# Mutations of a helical minibinder against a Methanosarcina MarR regulator

The starting design was a 66-residue minibinder with two helices lying against a MarR family transcriptional regulator from Methanosarcina, possibly a single domain of that protein.

Target sequence: MLQLIAKNEGIIQRDLAKKMDMRPSSMTEALGRLEQLNLILRKRDEKDQRSMHIYLTDKGREIVEDTVRSEEEFMKKFTDIVFREISEEEIEKMLAITSKLCKSLDTLDLKEPKDCSEECCQ

Starting binder sequence: PSFEEEFLEQVGEFASERLEEYVIENLENGDENYLEKAREELEENYAAEIGLEGLRELIEALAAAQ

Computed backbone of the complex, before any changes:
């Protein structure tokens, strides 16, 4: 959320909710948490419109920069470990095995009500 | 596109989301080492769960594209 705000400072809260595929009430709650941490500012659009513009504070911007850097370090470390310890052929075999498991589970899970136990189905 | 590239992209997106969430939680708890703790939490919880979820989503996306 914060990274998306950093790329789109001044975004309307409604549009941010759309970009994140979130309900308005869930977006309001999430932004409330960030506002309590002094990571964002909300400014009402001009008039009586319910539109709120979302901005980062200086602290919010610093947190985003630190988080992005830490993410890049994690991804480099993750890549080095995976491709040093596991060959591309082993990854392909693992994907093939997982595919067989998903197909078997789908056969069983196709009869369940709307509540899948996991987000394995679209 | 190689499975490797798509796999790393899915892991990267999920890592970004989870890391930010851990950072926010640690800030709410008043932890000065919020970033380092978040990275450790990601490493401890992430390697097994995210690898399997990323693979599952990639397989489903490839199946749907046929």
């Amino acid at each position: 959320m914060l990274q998306l705000i950093a790329k789109n400072e001044g975004i309307i809260q409604r549009d941010l909710a759309k970009k994140m595929d979130m309900r308005p009430s869930s977006m309001t709650e999430a932004l409330g948490r960030l506002e309590q941490l002094n990571l964002i500012l909300r400014k009402r659009d001009e008039k009586d419109q319910r539109s709120m513009h979302i901005y980062l504070t200086d602290k919010g911007r610093e947190i985003v920069e630190d988080t992005v850097r830490s993410e890049e370090e994690f991804m480099k470390k993750f890549t080095d470990i995976v491709f040093r310890e596991i060959s591309e052929e082993e990854i392909e075999k693992m994907l093939a095995i997982t595919s067989k498991l998903c197909k078997s589970l789908d056969t069983l899970d196709l009869k369940e009500p709307k509540d899948c136990s996991e987000e394995c189905c679209q | 596109p190689s499975f490797e590239e798509e796999f790393l992209e899915q892991v990267g997106e999920f890592a970004s989301e989870r890391l930010e969430e851990y950072v926010i939680e640690n800030l709410e708890n008043g932890d000065e080492n919020y970033l380092e703790k978040a990275r450790e939490e990601l490493e401890e919880n992430y390697a097994a769960e995210i690898g399997l979820e990323g693979l599952r989503e990639l397989i489903e996306a490839l199946a749907a594209a046929q």

The binder's first helix made most of the contacts. Its Phe7, Leu8, Val11 and Ala15 covered a hydrophobic patch formed by the target's Phe74, Met75 and Phe78, while its Glu20 reached the target's N-terminus. The second helix added packing around target Phe74. All structures and binding effects described here were computed, and only experiments could confirm them.

## Round 1: p.Leu35Ile

Leu35, in the binder's second helix, rested on target Asp66 and Ser70. With isoleucine in its place, predicted binding was unchanged. Ile35 kept only the Asp66 contact, suggesting that packing against Ser70 contributed little. The starting design remained the running best.

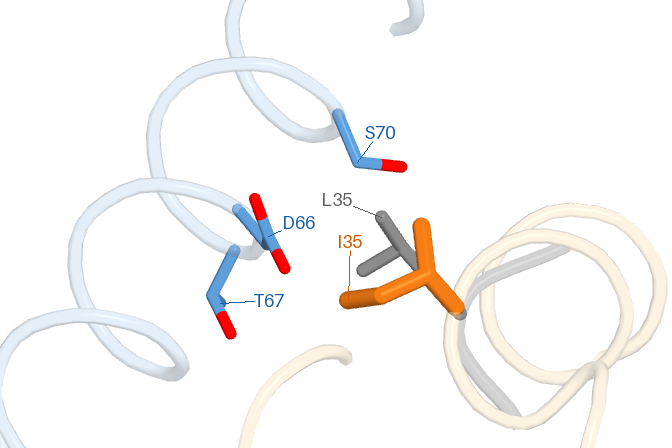
The p.Leu35Ile site beside target Asp66, Thr67 and Ser70, with the old side chain gray, the new one orange and target residues blue. In every panel, a dashed line is a polar contact in that particular model; the discussion ignores those that don't recur across predictions.

## Round 2: p.Arg39Gly + p.Leu55Gly

Two second-helix residues became glycine: Arg39, near the similarly charged target Lys77, and Leu55, which lay against target Leu95. The pair was computed to be neutral and was not kept. Gly39 only grazed target Ser70, and Gly55 had no persistent contact. Either both side chains were dispensable, or relief of repulsion offset the lost packing.

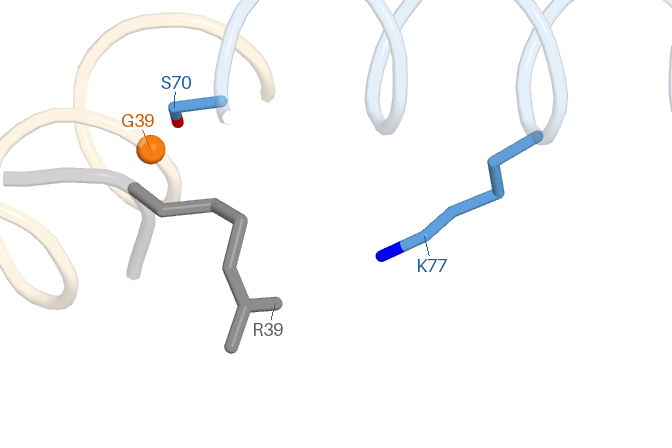
The p.Arg39Gly site with target Ser70 and Lys77.

## Round 3: p.Glu20Asp + p.Glu43Gln

Binder Glu20 hydrogen-bonded to the backbone of target Met1, Leu2 and Gln3 and packed against the first two. Binder Glu43 touched target Phe74 and formed a salt bridge with Lys77. Predicted binding was reduced, and the pair was discarded. The variant could not be placed reliably on the target. Aspartate may have been too short to reach the backbone, although glutamine also removed a charge, and the effects could not be separated.

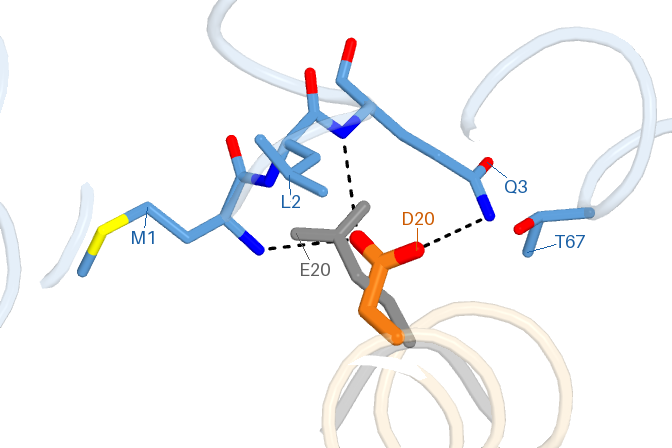
The p.Glu20Asp site with target Met1, Leu2, Gln3 and Thr67.

## Round 4: p.Ile24Trp

Ile24, in the binder's first helix, nestled against target Leu2 and Leu34. Tryptophan was predicted to impair binding severely and was rejected. No dependable binding mode emerged. A plausible explanation was that the large indole ring could not fit a space suited to a compact aliphatic side chain.

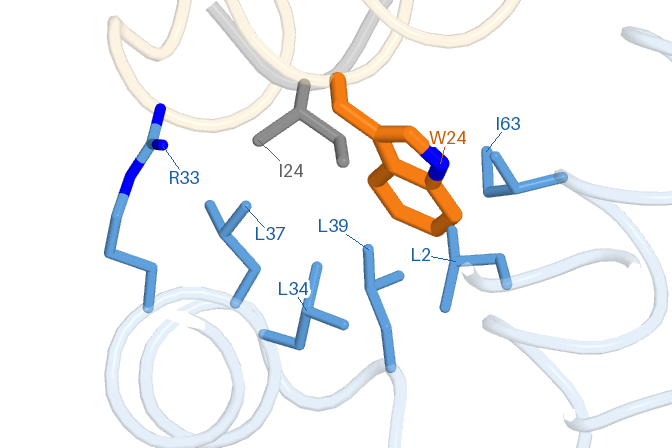
The p.Ile24Trp variant overlaid on the earlier pose, with target Leu2, Arg33, Leu34, Leu37, Leu39 and Ile63.

## Round 5: p.Leu8Asn + p.Glu20Lys

Binder Leu8 lay on target Phe78, and binder Glu20 held the target's N-terminal backbone. Their joint replacement was computed to be strongly unfavorable and was dropped. The arrangement of the complex became uncertain. Lysine cannot accept hydrogen bonds from backbone amides as a carboxylate does, and asparagine is a poor partner for a hydrophobic patch, so either could have contributed.

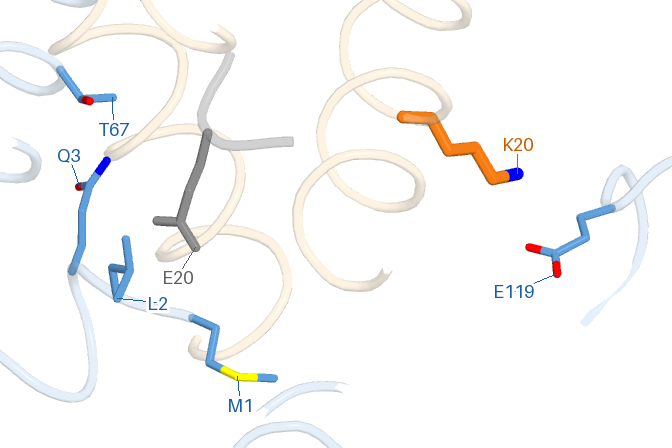
The p.Glu20Lys site, superposed on the earlier pose, with target Met1, Leu2, Gln3, Thr67 and Glu119.

## Round 6: p.Glu43Asp

This mutation shortened binder Glu43, the partner of target Phe74 and Lys77, while preserving its charge. Predicted binding stayed about level, and the starting design was retained. Asp43 made only glancing contact with both residues, and binder Glu20 lost its hydrogen bond to target Gln3. The salt bridge therefore seemed dispensable, hinting that position 20 had mattered more in round 3.

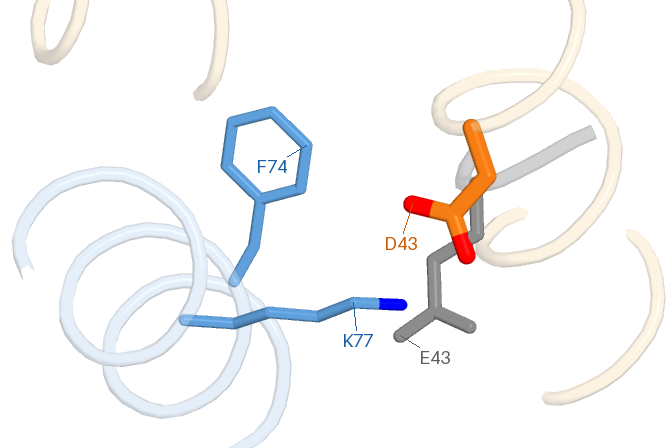
The p.Glu43Asp site with target Phe74 and Lys77.

## Round 7: p.Leu8Ser + p.Leu55Met

The binder's Leu8 and Leu55 contacted target Phe78 and Leu95, respectively. By the computed score, the double mutant was equivalent to the running best, which it did not replace. Ser8 merely brushed target Met75 and Thr79, and Met55 found no regular partner. Binder Phe3 and Phe7 both gained contact with target Phe83, perhaps in compensation. This tolerance of a polar residue at position 8 pointed toward Lys20 as the larger problem in round 5.

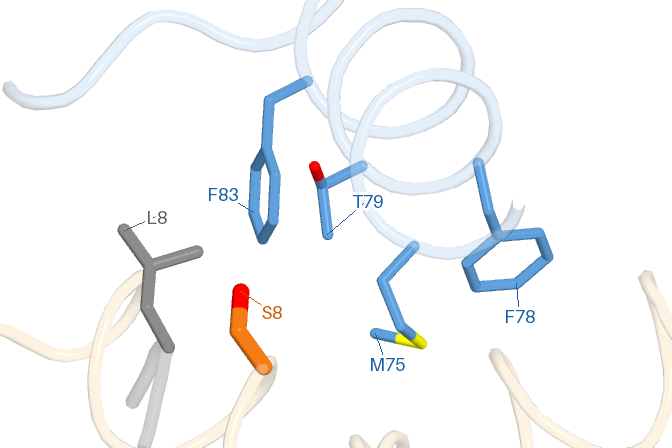
The p.Leu8Ser site with target Met75, Phe78, Thr79 and Phe83.

## Round 8: p.Glu20Leu + p.Leu27Thr

In the binder's first helix, Glu20 bonded to the target's N-terminus and Leu27 packed against target Leu37 and Ile63. Predicted binding fell sharply, so neither mutation was kept. The modelling gave no trustworthy pose. Leucine's side chain cannot form hydrogen bonds and threonine offers less hydrophobic surface, so neighboring anchors may have been weakened together.

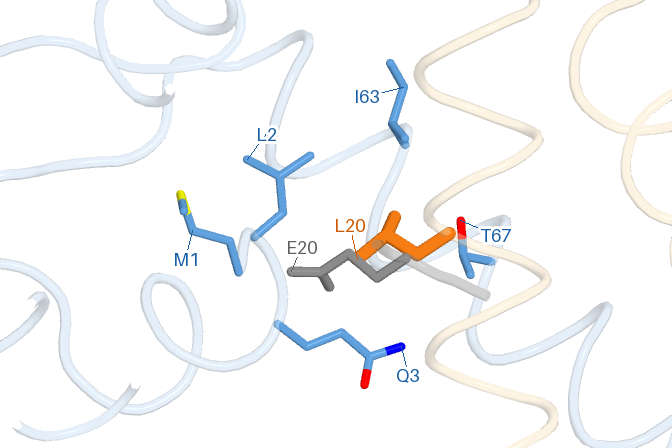
The p.Glu20Leu site with target Met1, Leu2, Gln3, Ile63 and Thr67.

## Round 9: p.Glu4Lys

Glu4, early in the binder's first helix, touched target Phe83 but also sat near the negatively charged target Glu88. Reversing its charge was predicted to improve binding, and this variant became the running best. Lys4 packed against both residues, while binder Phe3 gained target Ile91 and binder Phe7 gained target Phe83. No salt bridge appeared, so the likelier benefit was relief of repulsion, which may have let the helix settle closer.

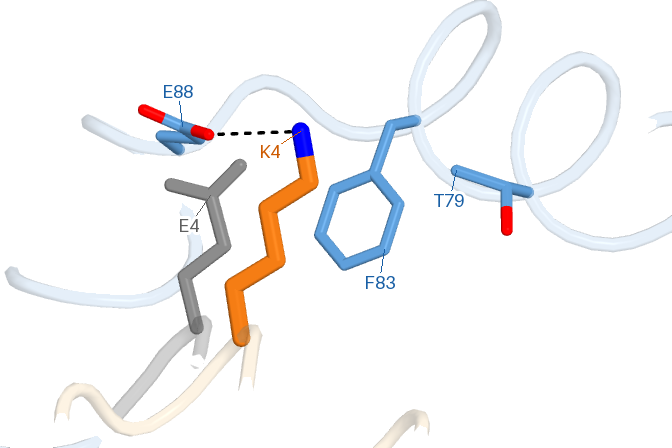
The p.Glu4Lys site with target Thr79, Phe83 and Glu88.

## Round 10: p.Glu28Trp

Binder Glu28 formed a salt bridge with target Arg33 and touched Leu37. Introducing tryptophan left predicted binding essentially unchanged, and the mutation was not adopted. Trp28 spread over target Arg33, Gln36 and Leu37, while binder Glu25 took up a salt bridge with Arg33. Unlike position 24, this site apparently had room for a large ring.

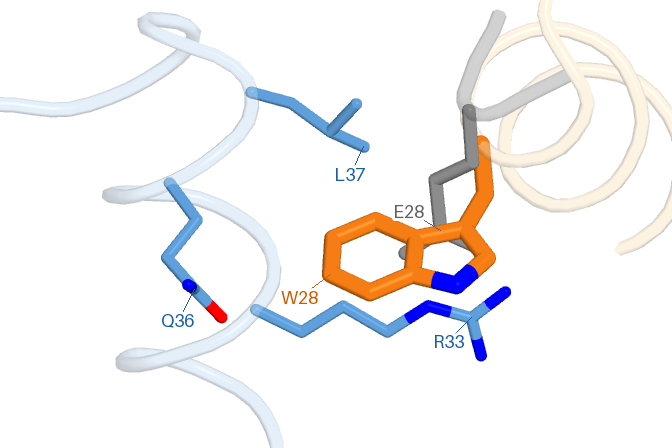
The p.Glu28Trp site with target Arg33, Gln36 and Leu37.

## Round 11: p.Leu42Phe

Leu42, in the binder's second helix, sat against target Phe74. Phenylalanine was computed to be neither favorable nor unfavorable, so leucine stayed. Phe42 had the same partner. Binder Ile50 also reached target Phe74, but binder Phe7 lost target Phe83, among other shifts. The added bulk seemed to redistribute the packing without improving it.

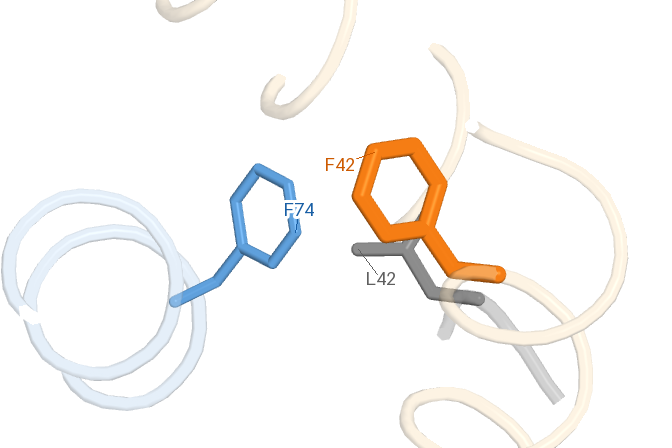
The p.Leu42Phe site with target Phe74.

## Round 12: p.Glu20Arg + p.Glu21Pro

Binder Glu20 engaged the target's N-terminal backbone, and in the running best its neighbor Glu21 formed a salt bridge with target Arg33. The double mutant was far inferior by the computed score and was abandoned. Its position on the target could not be established. Arginine removed the hydrogen-bond acceptor, while proline removed the salt bridge and may have distorted the helix.

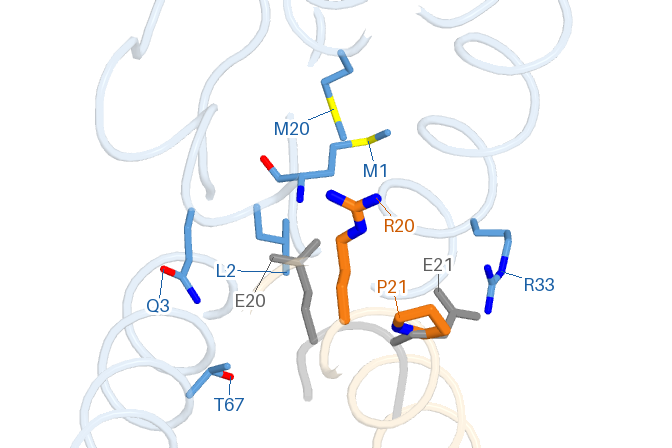
The p.Glu20Arg + p.Glu21Pro variant laid over the earlier pose, with target Met1, Leu2, Gln3, Met20, Arg33 and Thr67.

## Round 13: p.Leu19Arg

Leu19, midway along the binder's first helix, packed against target Thr67, Ser70 and Glu71. Arginine was predicted to impair binding and was not retained. Arg19 did form a salt bridge with target Asp66 and a hydrogen bond with Ser70, but the binder shifted, separating its Phe7 from target Phe83 and its Leu27 from target Ile63. The new polar contacts apparently did not repay the disturbance to the original fit.

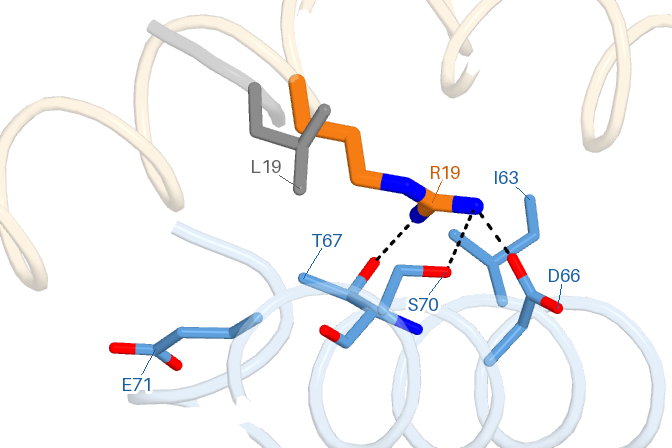
The p.Leu19Arg site with target Ile63, Asp66, Thr67, Ser70 and Glu71.

## Round 14: p.Lys4Ala + p.Tyr46Val

Binder Lys4 contacted target Phe83 and Glu88, and binder Tyr46 lay against target Phe74 and Phe78. Shrinking both had no clear effect on predicted binding, and the running best kept its lysine and tyrosine. Ala4 just skimmed target Ile91, Val46 retained only Phe74, and binder Ser16 lost its hydrogen bond to target Gln3. The result supported the inference that avoiding a negative charge at position 4 mattered more than supplying a positive one.

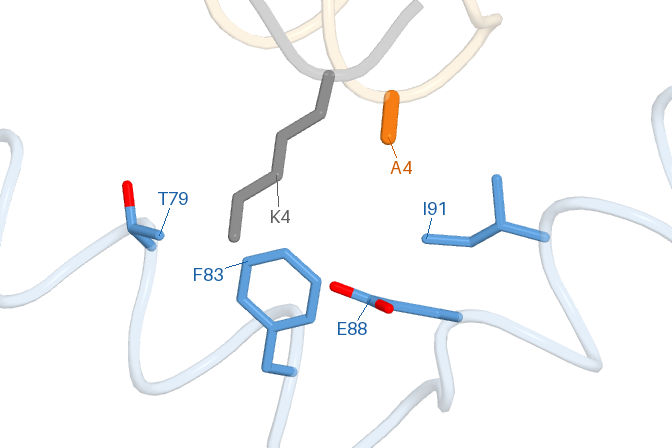
The p.Lys4Ala site with target Thr79, Phe83, Glu88 and Ile91.

## Round 15: p.Pro1Ser + p.Leu35Ile

Pro1, at the binder's N-terminus, had no lasting target contact, while binder Leu35 now touched only target Asp66. Predicted binding was improved, and both mutations joined Lys4 in the running best. Ser1 remained free of the target and Ile35 still met Asp66, so the contacts did not explain the gain. The neutrality of p.Leu35Ile in round 1 pointed toward the serine or the combination, although that test had used a different background.

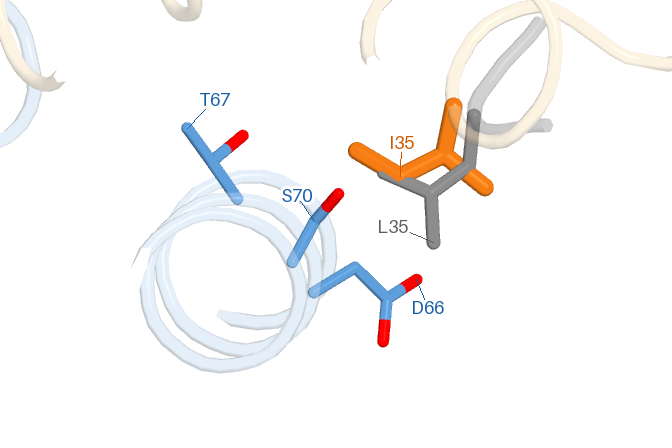
The p.Leu35Ile site with target Asp66, Thr67 and Ser70.

## Round 16: p.Ser1Met + p.Leu19Ile

Binder Ser1 had no regular partner, whereas binder Leu19 spanned target Thr67, Ser70 and Glu71. The pair was computed to be probably unfavorable and was set aside. Met1 of the binder also stayed clear of the target, and Ile19 kept only Thr67. Branching close to the backbone may have fitted this surface less well, though an effect of the methionine could not be excluded.

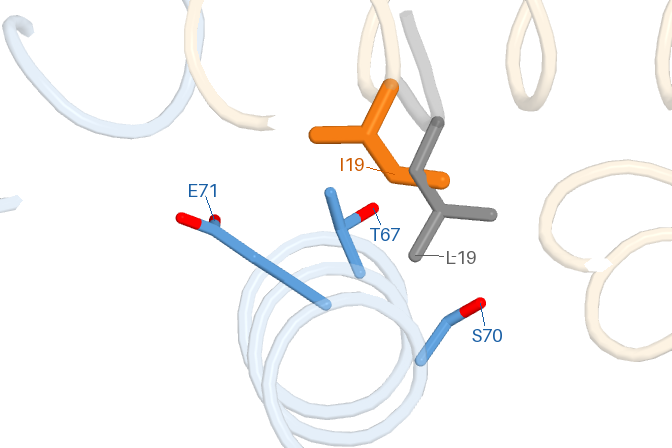
The p.Leu19Ile site with target Thr67, Ser70 and Glu71.

## Round 17: p.Gly54Ala + p.Ala61Ser

Gly54 and Ala61, both in the binder's second helix, made no consistent contact with the target. The double mutant was superior by the computed score and became the running best. Neither new residue engaged the target, leaving the gain unexplained by contacts. Alanine favors helices more than glycine does and may have steadied the binder, but neither mutation was tested alone.

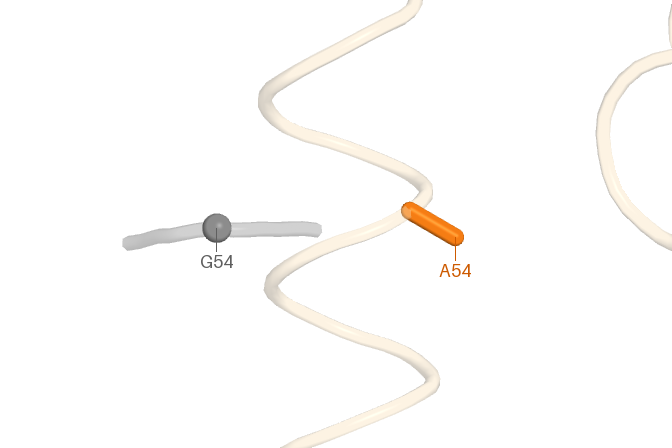
The p.Gly54Ala site, with the previous binder superposed on the new pose and no target residue near enough to be drawn.

## The resulting design

The best design overall carried p.Pro1Ser + p.Glu4Lys + p.Leu35Ile + p.Gly54Ala + p.Ala61Ser. Its predicted binding was greatly improved over the start, and its interface was modelled with confidence.

Final binder sequence: SSFKEEFLEQVGEFASERLEEYVIENLENGDENYIEKAREELEENYAAEIGLEALRELIESLAAAQ

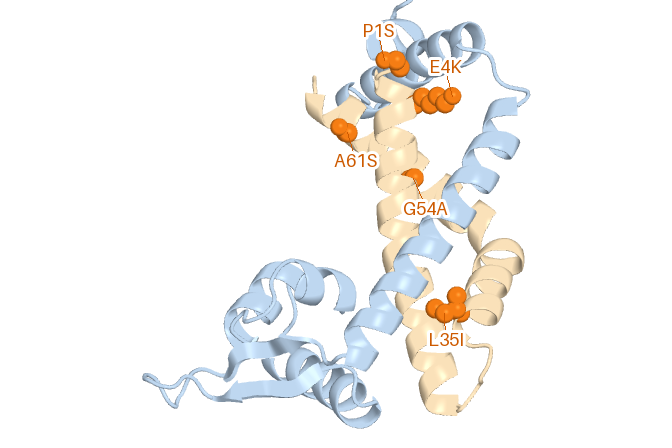
The whole final complex, with the target pale blue, the binder pale orange and side chains that differ from the start shown as orange spheres.

## What the target wanted from a binder

The predictions favored a first helix anchored at several points. Binder Phe3, Phe7, Leu8 and Val11 supplied hydrophobic cover for the target surface running from Met75 and Phe78 to Phe83 and Leu95, with Ser16 hydrogen-bonding to target Gln3 and Glu71. Leucine was preferred at position 19, and glutamate at position 20 to meet the target's N-terminal backbone. Every variant lacking Glu20 fared worse, although each carried a second mutation. Aliphatic Ile24 and Leu27 matched target Leu34, Leu37 and Ile63.

The predictions argued against an acidic residue at position 4 near target Glu88, arginine at 19, tryptophan at 24 and, less certainly, proline at 21. Position 28 and the second-helix contacts around target Phe74 were more permissive, but neither extra bulk nor new salt bridges assured a gain. The favored designs preserved the first helix's fit, removed the charge conflict at position 4 and included small changes away from the interface.